Scientist: The target is a bacterial YcfA family protein: MPPLPVVSGTHCIETLKKLGYVAARTKGSHARLRCLDRKPVTVPLHDVLDRGTLRSILRSIGVSVDEFVRLLKE

The starting design is an 80-residue minibinder: GPREAFREVRRILRRLAEDRSLSLREVRRGIERAPDLLDGAALDVNEAGPAAAHLEPEIANLGERIVVLERRARRRAARQ

Predicted structure:
Amino acid sequence: MPPLPVVSGTHCIETLKKLGYVAARTKGSHARLRCLDRKPVTVPLHDVLDRGTLRSILRSIGVSVDEFVRLLKE
Amino acid sequence: GPREAFREVRRILRRLAEDRSLSLREVRRGIERAPDLLDGAALDVNEAGPAAAHLEPEIANLGERIVVLERRARRRAARQ
């Protein structure tokens, strides 16, 4: 099982776009993303995304760490 | 505020779930409006910080319900 990566909020968003997420709205330091057949999520736009926050995002949308890491490398 | 938006989202979702007389257009309107309201509320909650963090479970719950009803609406439209 791969370790949870260290990514920025922006890098997380770009990775989630590969699953079909789109940025619906941004306000302050957060972006709201939506995707067909997946739960919407909010991603903090921090230079280093808190790993607990990343874990919560992935858990809420049913994406494993392994799948997320694979998407990062694409 | 966020609680007012939650009430309106819940009203829309209940109507979508329970009102069998809605047209496909009315269903689409609700499916478009509910996520827009929730998105605004979710961003407001996050901008308010820890003082509003207790509202995060409601955001998650409503998001899940929207996905379920969006899926149901698509199945209905596909039967046309």
């Amino acid at each position: 099982m791969p370790p949870l990566p260290v990514v920025s909020g922006t890098h997380c968003i770009e990775t989630l776009k590969k699953l079909g997420y789109v940025a619906a709205r941004t306000k302050g330091s957060h972006a709201r993303l939506r995707c067909l057949d997946r739960k919407p999520v909010t991603v903090p736009l921090h230079d280093v995304l808190d790993r607990g926050t990343l874990r919560s995002i992935l858990r809420s949308i049913g994406v494993s760490v392994d799948e997320f890491v694979r998407l990062l490398k694409e | 505020g966020p609680r007012e938006a939650f009430r309106e989202v819940r009203r829309i979702l209940r109507r979508l779930a329970e009102d069998r007389s809605l047209s496909l257009r009315e269903v689409r309107r609700g499916i478009e409006r509910a996520p827009d309201l929730l998105d605004g509320a979710a961003l407001d909650v996050n901008e308010a910080g820890p003082a509003a963090a207790h509202l995060e479970p409601e955001i998650a719950n409503l998001g899940e319900r929207i996905v379920v009803l969006e899926r149901r609406a698509r199945r209905r439209a596909a039967r046309q």

Where do they meet?

Colleague: The binder's second helix lies against target strands bearing Arg25, Lys27, His30, Arg32 and Arg34, a positively charged surface. Its third helix meets the target loop containing Leu36, Asp37 and Lys39. All structures and outcomes here are computed predictions, not laboratory measurements.

Scientist: Binder Arg74, in the third helix, touches target Leu36 and forms a salt bridge with target Asp37. What does lysine in place of Arg74 do to binding?

Colleague: Predicted binding becomes weaker, and no reliable pose emerges. Lysine keeps the charge, so arginine's reach or broader hydrogen-bonding tip may matter.

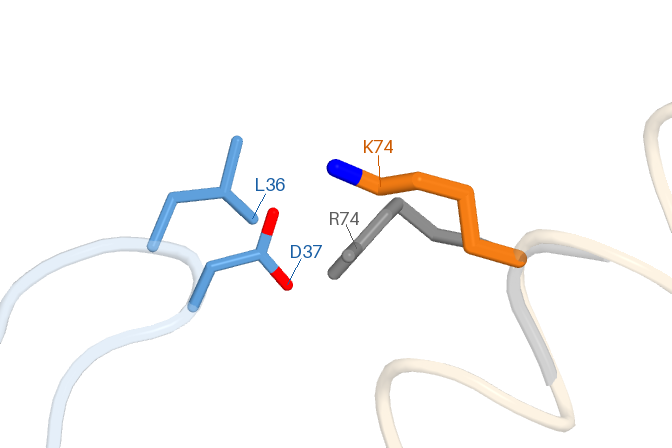
Lysine (orange) in place of Arg74 (gray), overlaid on the earlier pose, with target Leu36 and Asp37 (blue). Throughout, dashed lines are the polar contacts of just the one model drawn; the description keeps to bonds found in a majority of the models.

Scientist: Binder Ala42, in the second helix, rests against target Arg32. Verdict on isoleucine in place of Ala42?

Colleague: Detrimental, by prediction. The binder's placement becomes uncertain, perhaps because a branched side chain needs more room than alanine's methyl group.

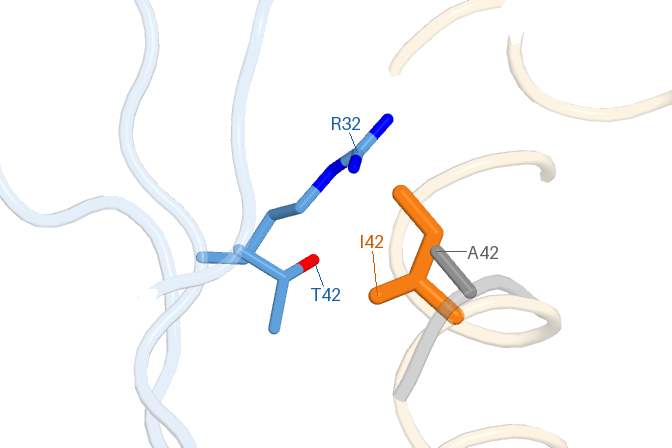
Isoleucine in place of Ala42, overlaid on the earlier pose, with target Arg32 and Thr42.

Scientist: On that helix, Asp39 lies against target Arg32 and forms salt bridges with it and target Arg34. Can glutamate in place of Asp39 out-bind the running best?

Colleague: No, it is predicted to fall short, with no dependable pose. The extra carbon may misalign the charge with the two arginines.

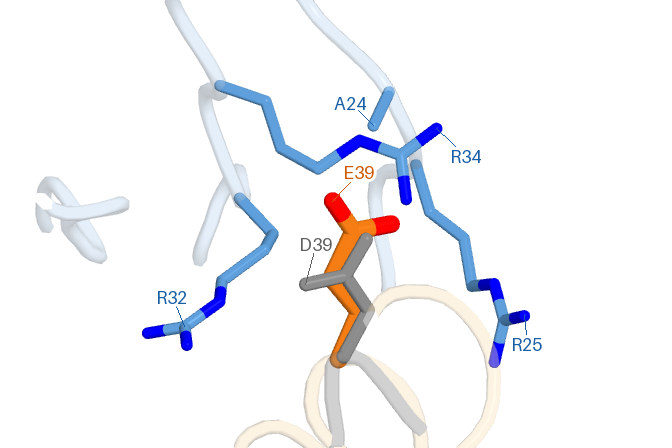
Glutamate in place of Asp39, overlaid on the earlier pose, with target Arg32 and Arg34.

Scientist: Binder Glu70, in the third helix, has no lasting contact with the target. What follows from methionine in place of Glu70?

Colleague: Predicted binding becomes much stronger, and this variant replaces the start as the running best. Methionine makes no consistent contact either, though binder Glu47 gains a hydrogen bond to the backbone of target His30. The contacts don't readily explain so large a gain.

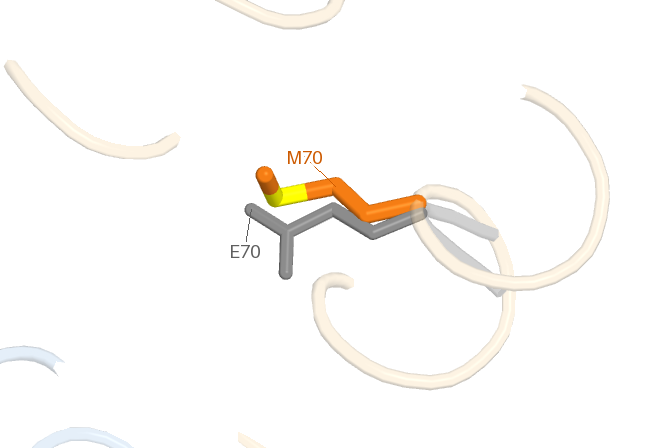
Methionine in place of Glu70, with no target residue near enough to draw.

Scientist: With Met70 carried forward, take binder Asp44, which pairs with target Lys27 from the second helix. Verdict on alanine in place of Asp44?

Colleague: Strongly detrimental in the prediction, leaving the pose unresolved. Alanine cannot form that salt bridge, which probably helps anchor the helix.

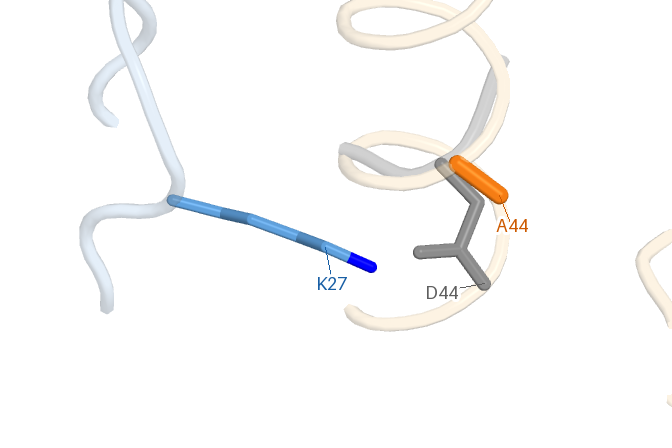
Alanine in place of Asp44, overlaid on the earlier pose, with target Lys27.

Scientist: Binder Asp39 still bridges target Arg32 and Arg34. With Met70 present, can glutamate in place of Asp39 beat the running best?

Colleague: No, its modelled binding falls far short, again without a reliable pose. Keeping the charge seems insufficient in either background.

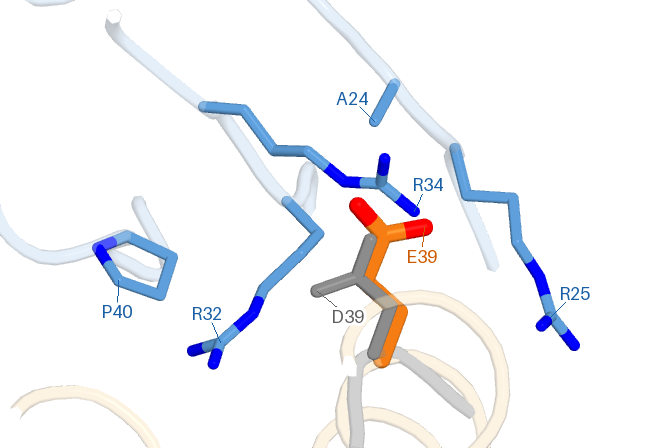
Glutamate in place of Asp39, overlaid on the earlier pose, with target Arg32, Arg34 and Pro40.

Scientist: Binder Leu43, in the second helix, nestles among target Arg25, Lys27, His30, Ala31 and Arg32. What consequence does glutamate in place of Leu43 have?

Colleague: Predicted binding becomes much weaker, with no convincing placement. Despite the positive charges nearby, leucine probably covers the hydrocarbon parts of those side chains, where burying a charge would be costly.

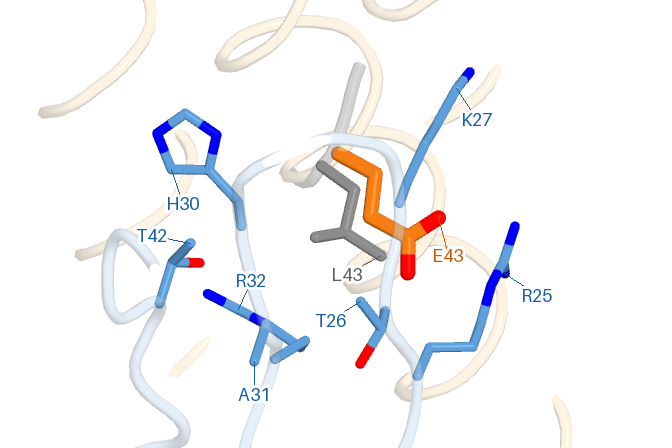
Glutamate in place of Leu43, overlaid on the earlier pose, with target Arg25, Lys27, His30 and Arg32.

Scientist: Verdict on valine in place of Ala42, the binder's small contact with target Arg32?

Colleague: Highly detrimental, as computed, and the pose is doubtful. Even valine may be too bulky, and it also favors helices less than alanine does.

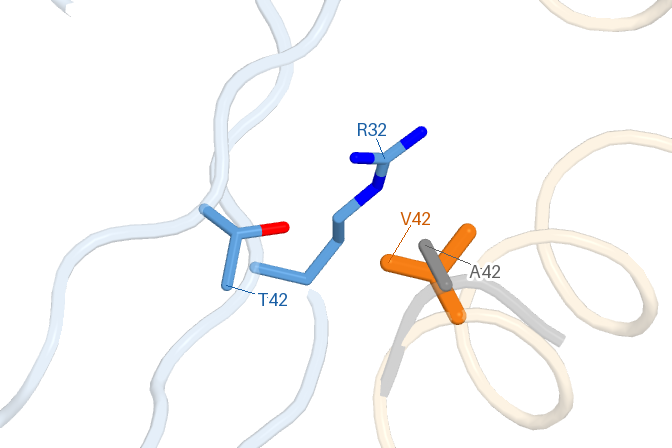
Valine in place of Ala42, with target Arg32 and Thr42.

Scientist: Binder Arg74 still meets target Leu36 and Asp37. Can leucine in place of Arg74 out-bind the running best?

Colleague: No, it is expected to fall far short, and its contacts are uncertain. Leucine could suit target Leu36 but cannot pair with target Asp37, suggesting that hydrophobic contact alone is insufficient.

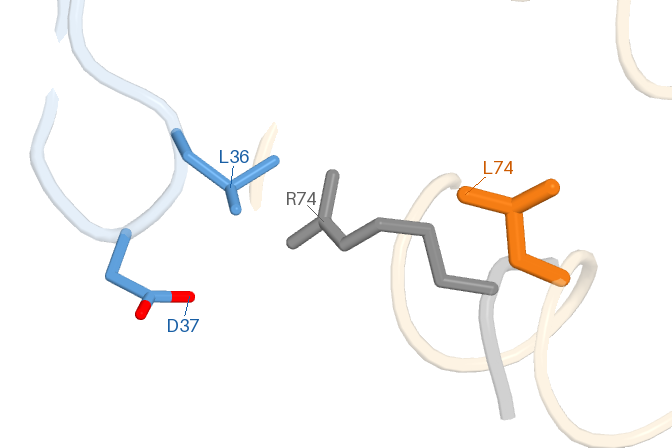
Leucine in place of Arg74, with target Leu36 and Asp37.

Scientist: Binder Asp36, in the second helix, forms a salt bridge with target Arg34. How does tyrosine in place of Asp36 affect binding?

Colleague: It becomes much weaker in the prediction, with no trustworthy arrangement. The lost charge, the added ring or both could be responsible.

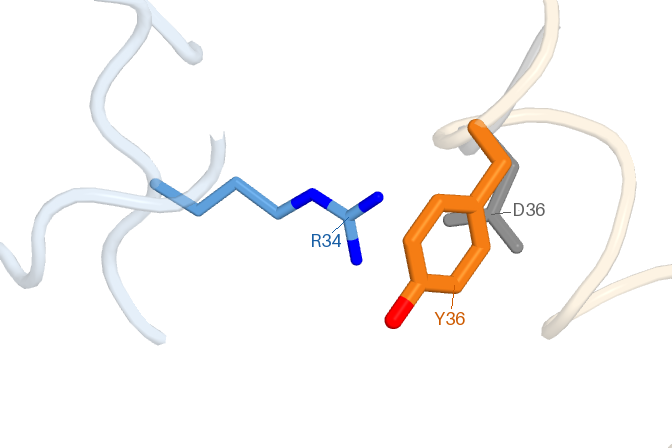
Tyrosine in place of Asp36, overlaid on the earlier pose, with target Arg34.

Scientist: Verdict on leucine in place of Asp39, the binder's partner for target Arg32 and Arg34?

Colleague: Severely detrimental, by prediction, and the binder has no clear placement. Leucine branches like aspartate but is uncharged, so losing both salt bridges is a likely cause.

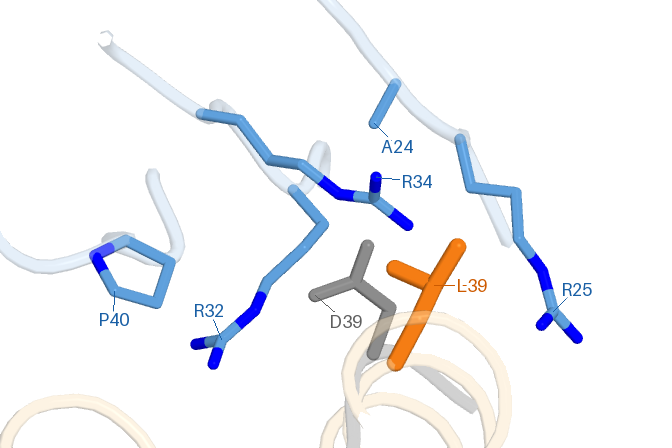
Leucine in place of Asp39, overlaid on the earlier pose, with target Arg32 and Arg34.

Scientist: Binder Pro35, in the second helix, only grazes target Arg34. Can leucine in place of Pro35 out-bind the running best?

Colleague: Yes, by a wide predicted margin, making this the running best. Leucine settles against target Arg34, and binder Glu32 gains a salt bridge to that arginine. Meanwhile, target Asp37 loses its contact with binder Val67 and its salt bridge with binder Arg71. Better packing may outweigh those losses, and replacing proline, which lacks a backbone hydrogen-bond donor, may steady the helix.

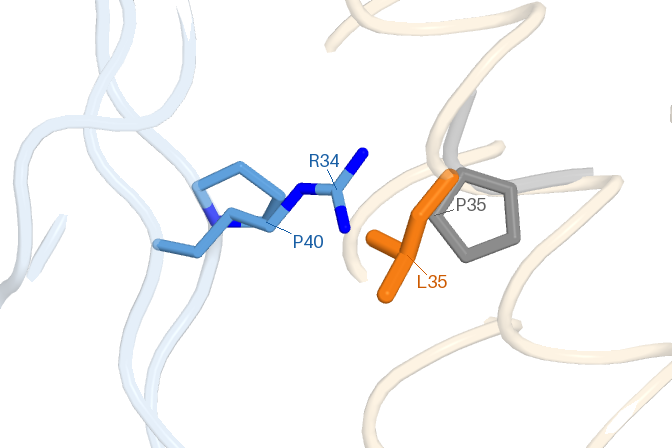
Leucine in place of Pro35, with target Arg34 and Pro40.

Scientist: The binder now carries Leu35 and Met70, and its Asp39 still pairs with target Arg32 and Arg34. What does tyrosine in place of Asp39 do?

Colleague: Computed binding becomes much weaker, without a credible pose. Aromatic rings can stack against arginine, but that apparently cannot substitute for a compact negative charge here.

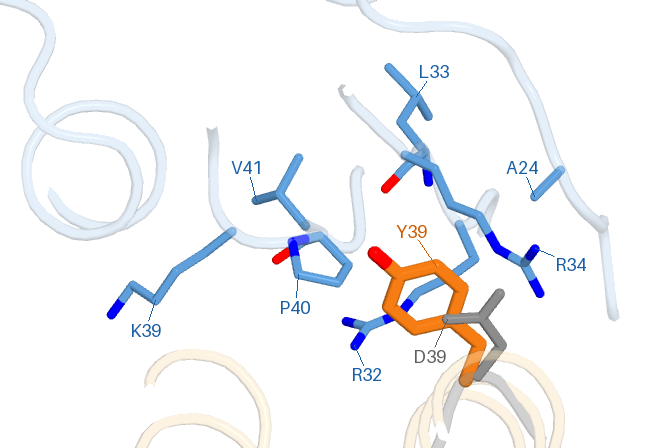
Tyrosine in place of Asp39, overlaid on the earlier pose, with target Arg32, Arg34 and Pro40.

Scientist: Binder Ala42 remains against target Arg32. Verdict on leucine in place of Ala42?

Colleague: Very detrimental, as modelled, with the pose in doubt. Leucine suits helices well, so crowding is the likelier explanation shared by all three replacements.

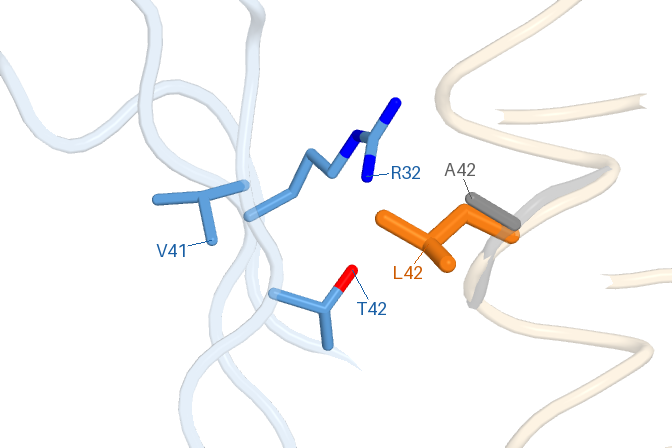
Leucine in place of Ala42, overlaid on the earlier pose, with target Arg32, Val41 and Thr42.

Scientist: Can the variant with tryptophan in place of Asp39, the residue bridging target Arg32 and Arg34, surpass the running best?

Colleague: No, predicted binding falls far short, and no settled pose appears. The large neutral ring probably crowds the site while forfeiting both charge pairs.

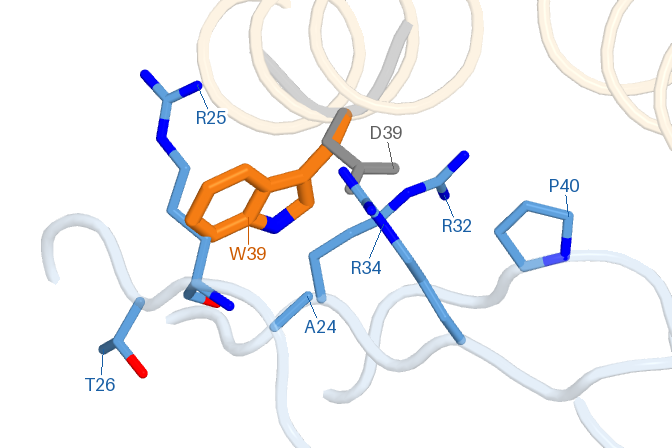
Tryptophan in place of Asp39, overlaid on the earlier pose, with target Arg25, Arg32 and Arg34.

Scientist: Binder Leu43 now touches target Arg25, Lys27, His30 and Arg32. What is the consequence of aspartate in place of Leu43?

Colleague: Binding is predicted to weaken greatly, and the placement is unreliable. As with glutamate, an acid seems a poor substitute for hydrophobic packing.

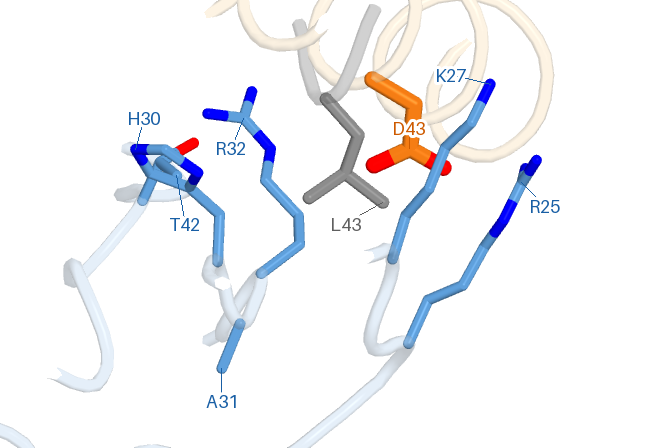
Aspartate in place of Leu43, overlaid on the earlier pose, with target Arg25, Lys27, His30 and Arg32.

Scientist: Binder Asn46, in the second helix, contacts target His30 and Thr42. Verdict on alanine in place of Asn46?

Colleague: Beneficial, by prediction, so it joins the running best. Alanine keeps the contact with target His30 and loses that with target Thr42. It may help by favoring the helix or by avoiding a partly buried polar amide.

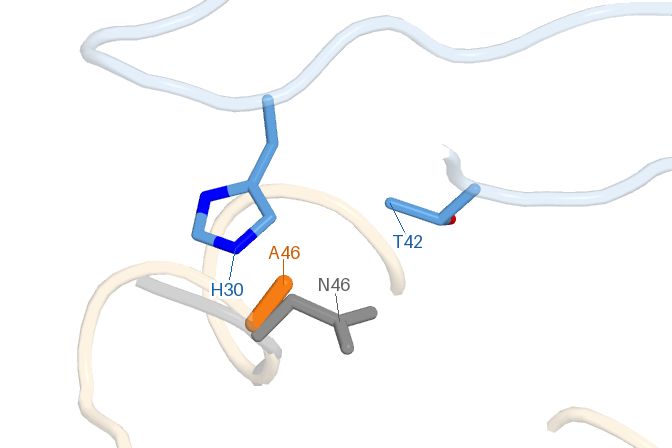
Alanine in place of Asn46, with target His30 and Thr42.

Scientist: Which design is best overall?

Colleague: The binder with Leu35, Ala46 and Met70. It has a confidently modelled interface and is predicted to bind far better than the start: GPREAFREVRRILRRLAEDRSLSLREVRRGIERALDLLDGAALDVAEAGPAAAHLEPEIANLGERIVVLMRRARRRAARQ

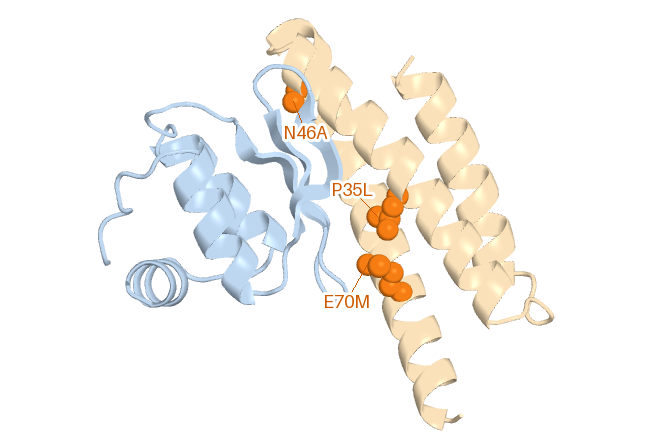
The final complex, with the target pale blue, the binder pale orange and side chains that differ from the start as orange spheres.

Scientist: What does this target want from a binder?

Colleague: The predictions favor an acidic helix along the target's basic strands. Binder Glu32 and Asp36 pair with target Arg34, binder Asp39 with target Arg32 and Arg34, and binder Asp44 with target Lys27. Binder Glu47 hydrogen-bonds to target Ser29 and His30, though no variant tests Glu32 or Glu47 directly.

Among those charges, the predictions favor leucine at binder positions 35 and 43 and small alanine at 42 and 46. On the third helix, they favor Arg74 facing target Asp37 and, for unclear reasons, methionine over glutamate at 70.

They argue against proline at binder position 35, extra bulk at 42, acids at 43, losing the charge at 36 or 44, and replacing Asp39 or Arg74, even with a residue of the same charge.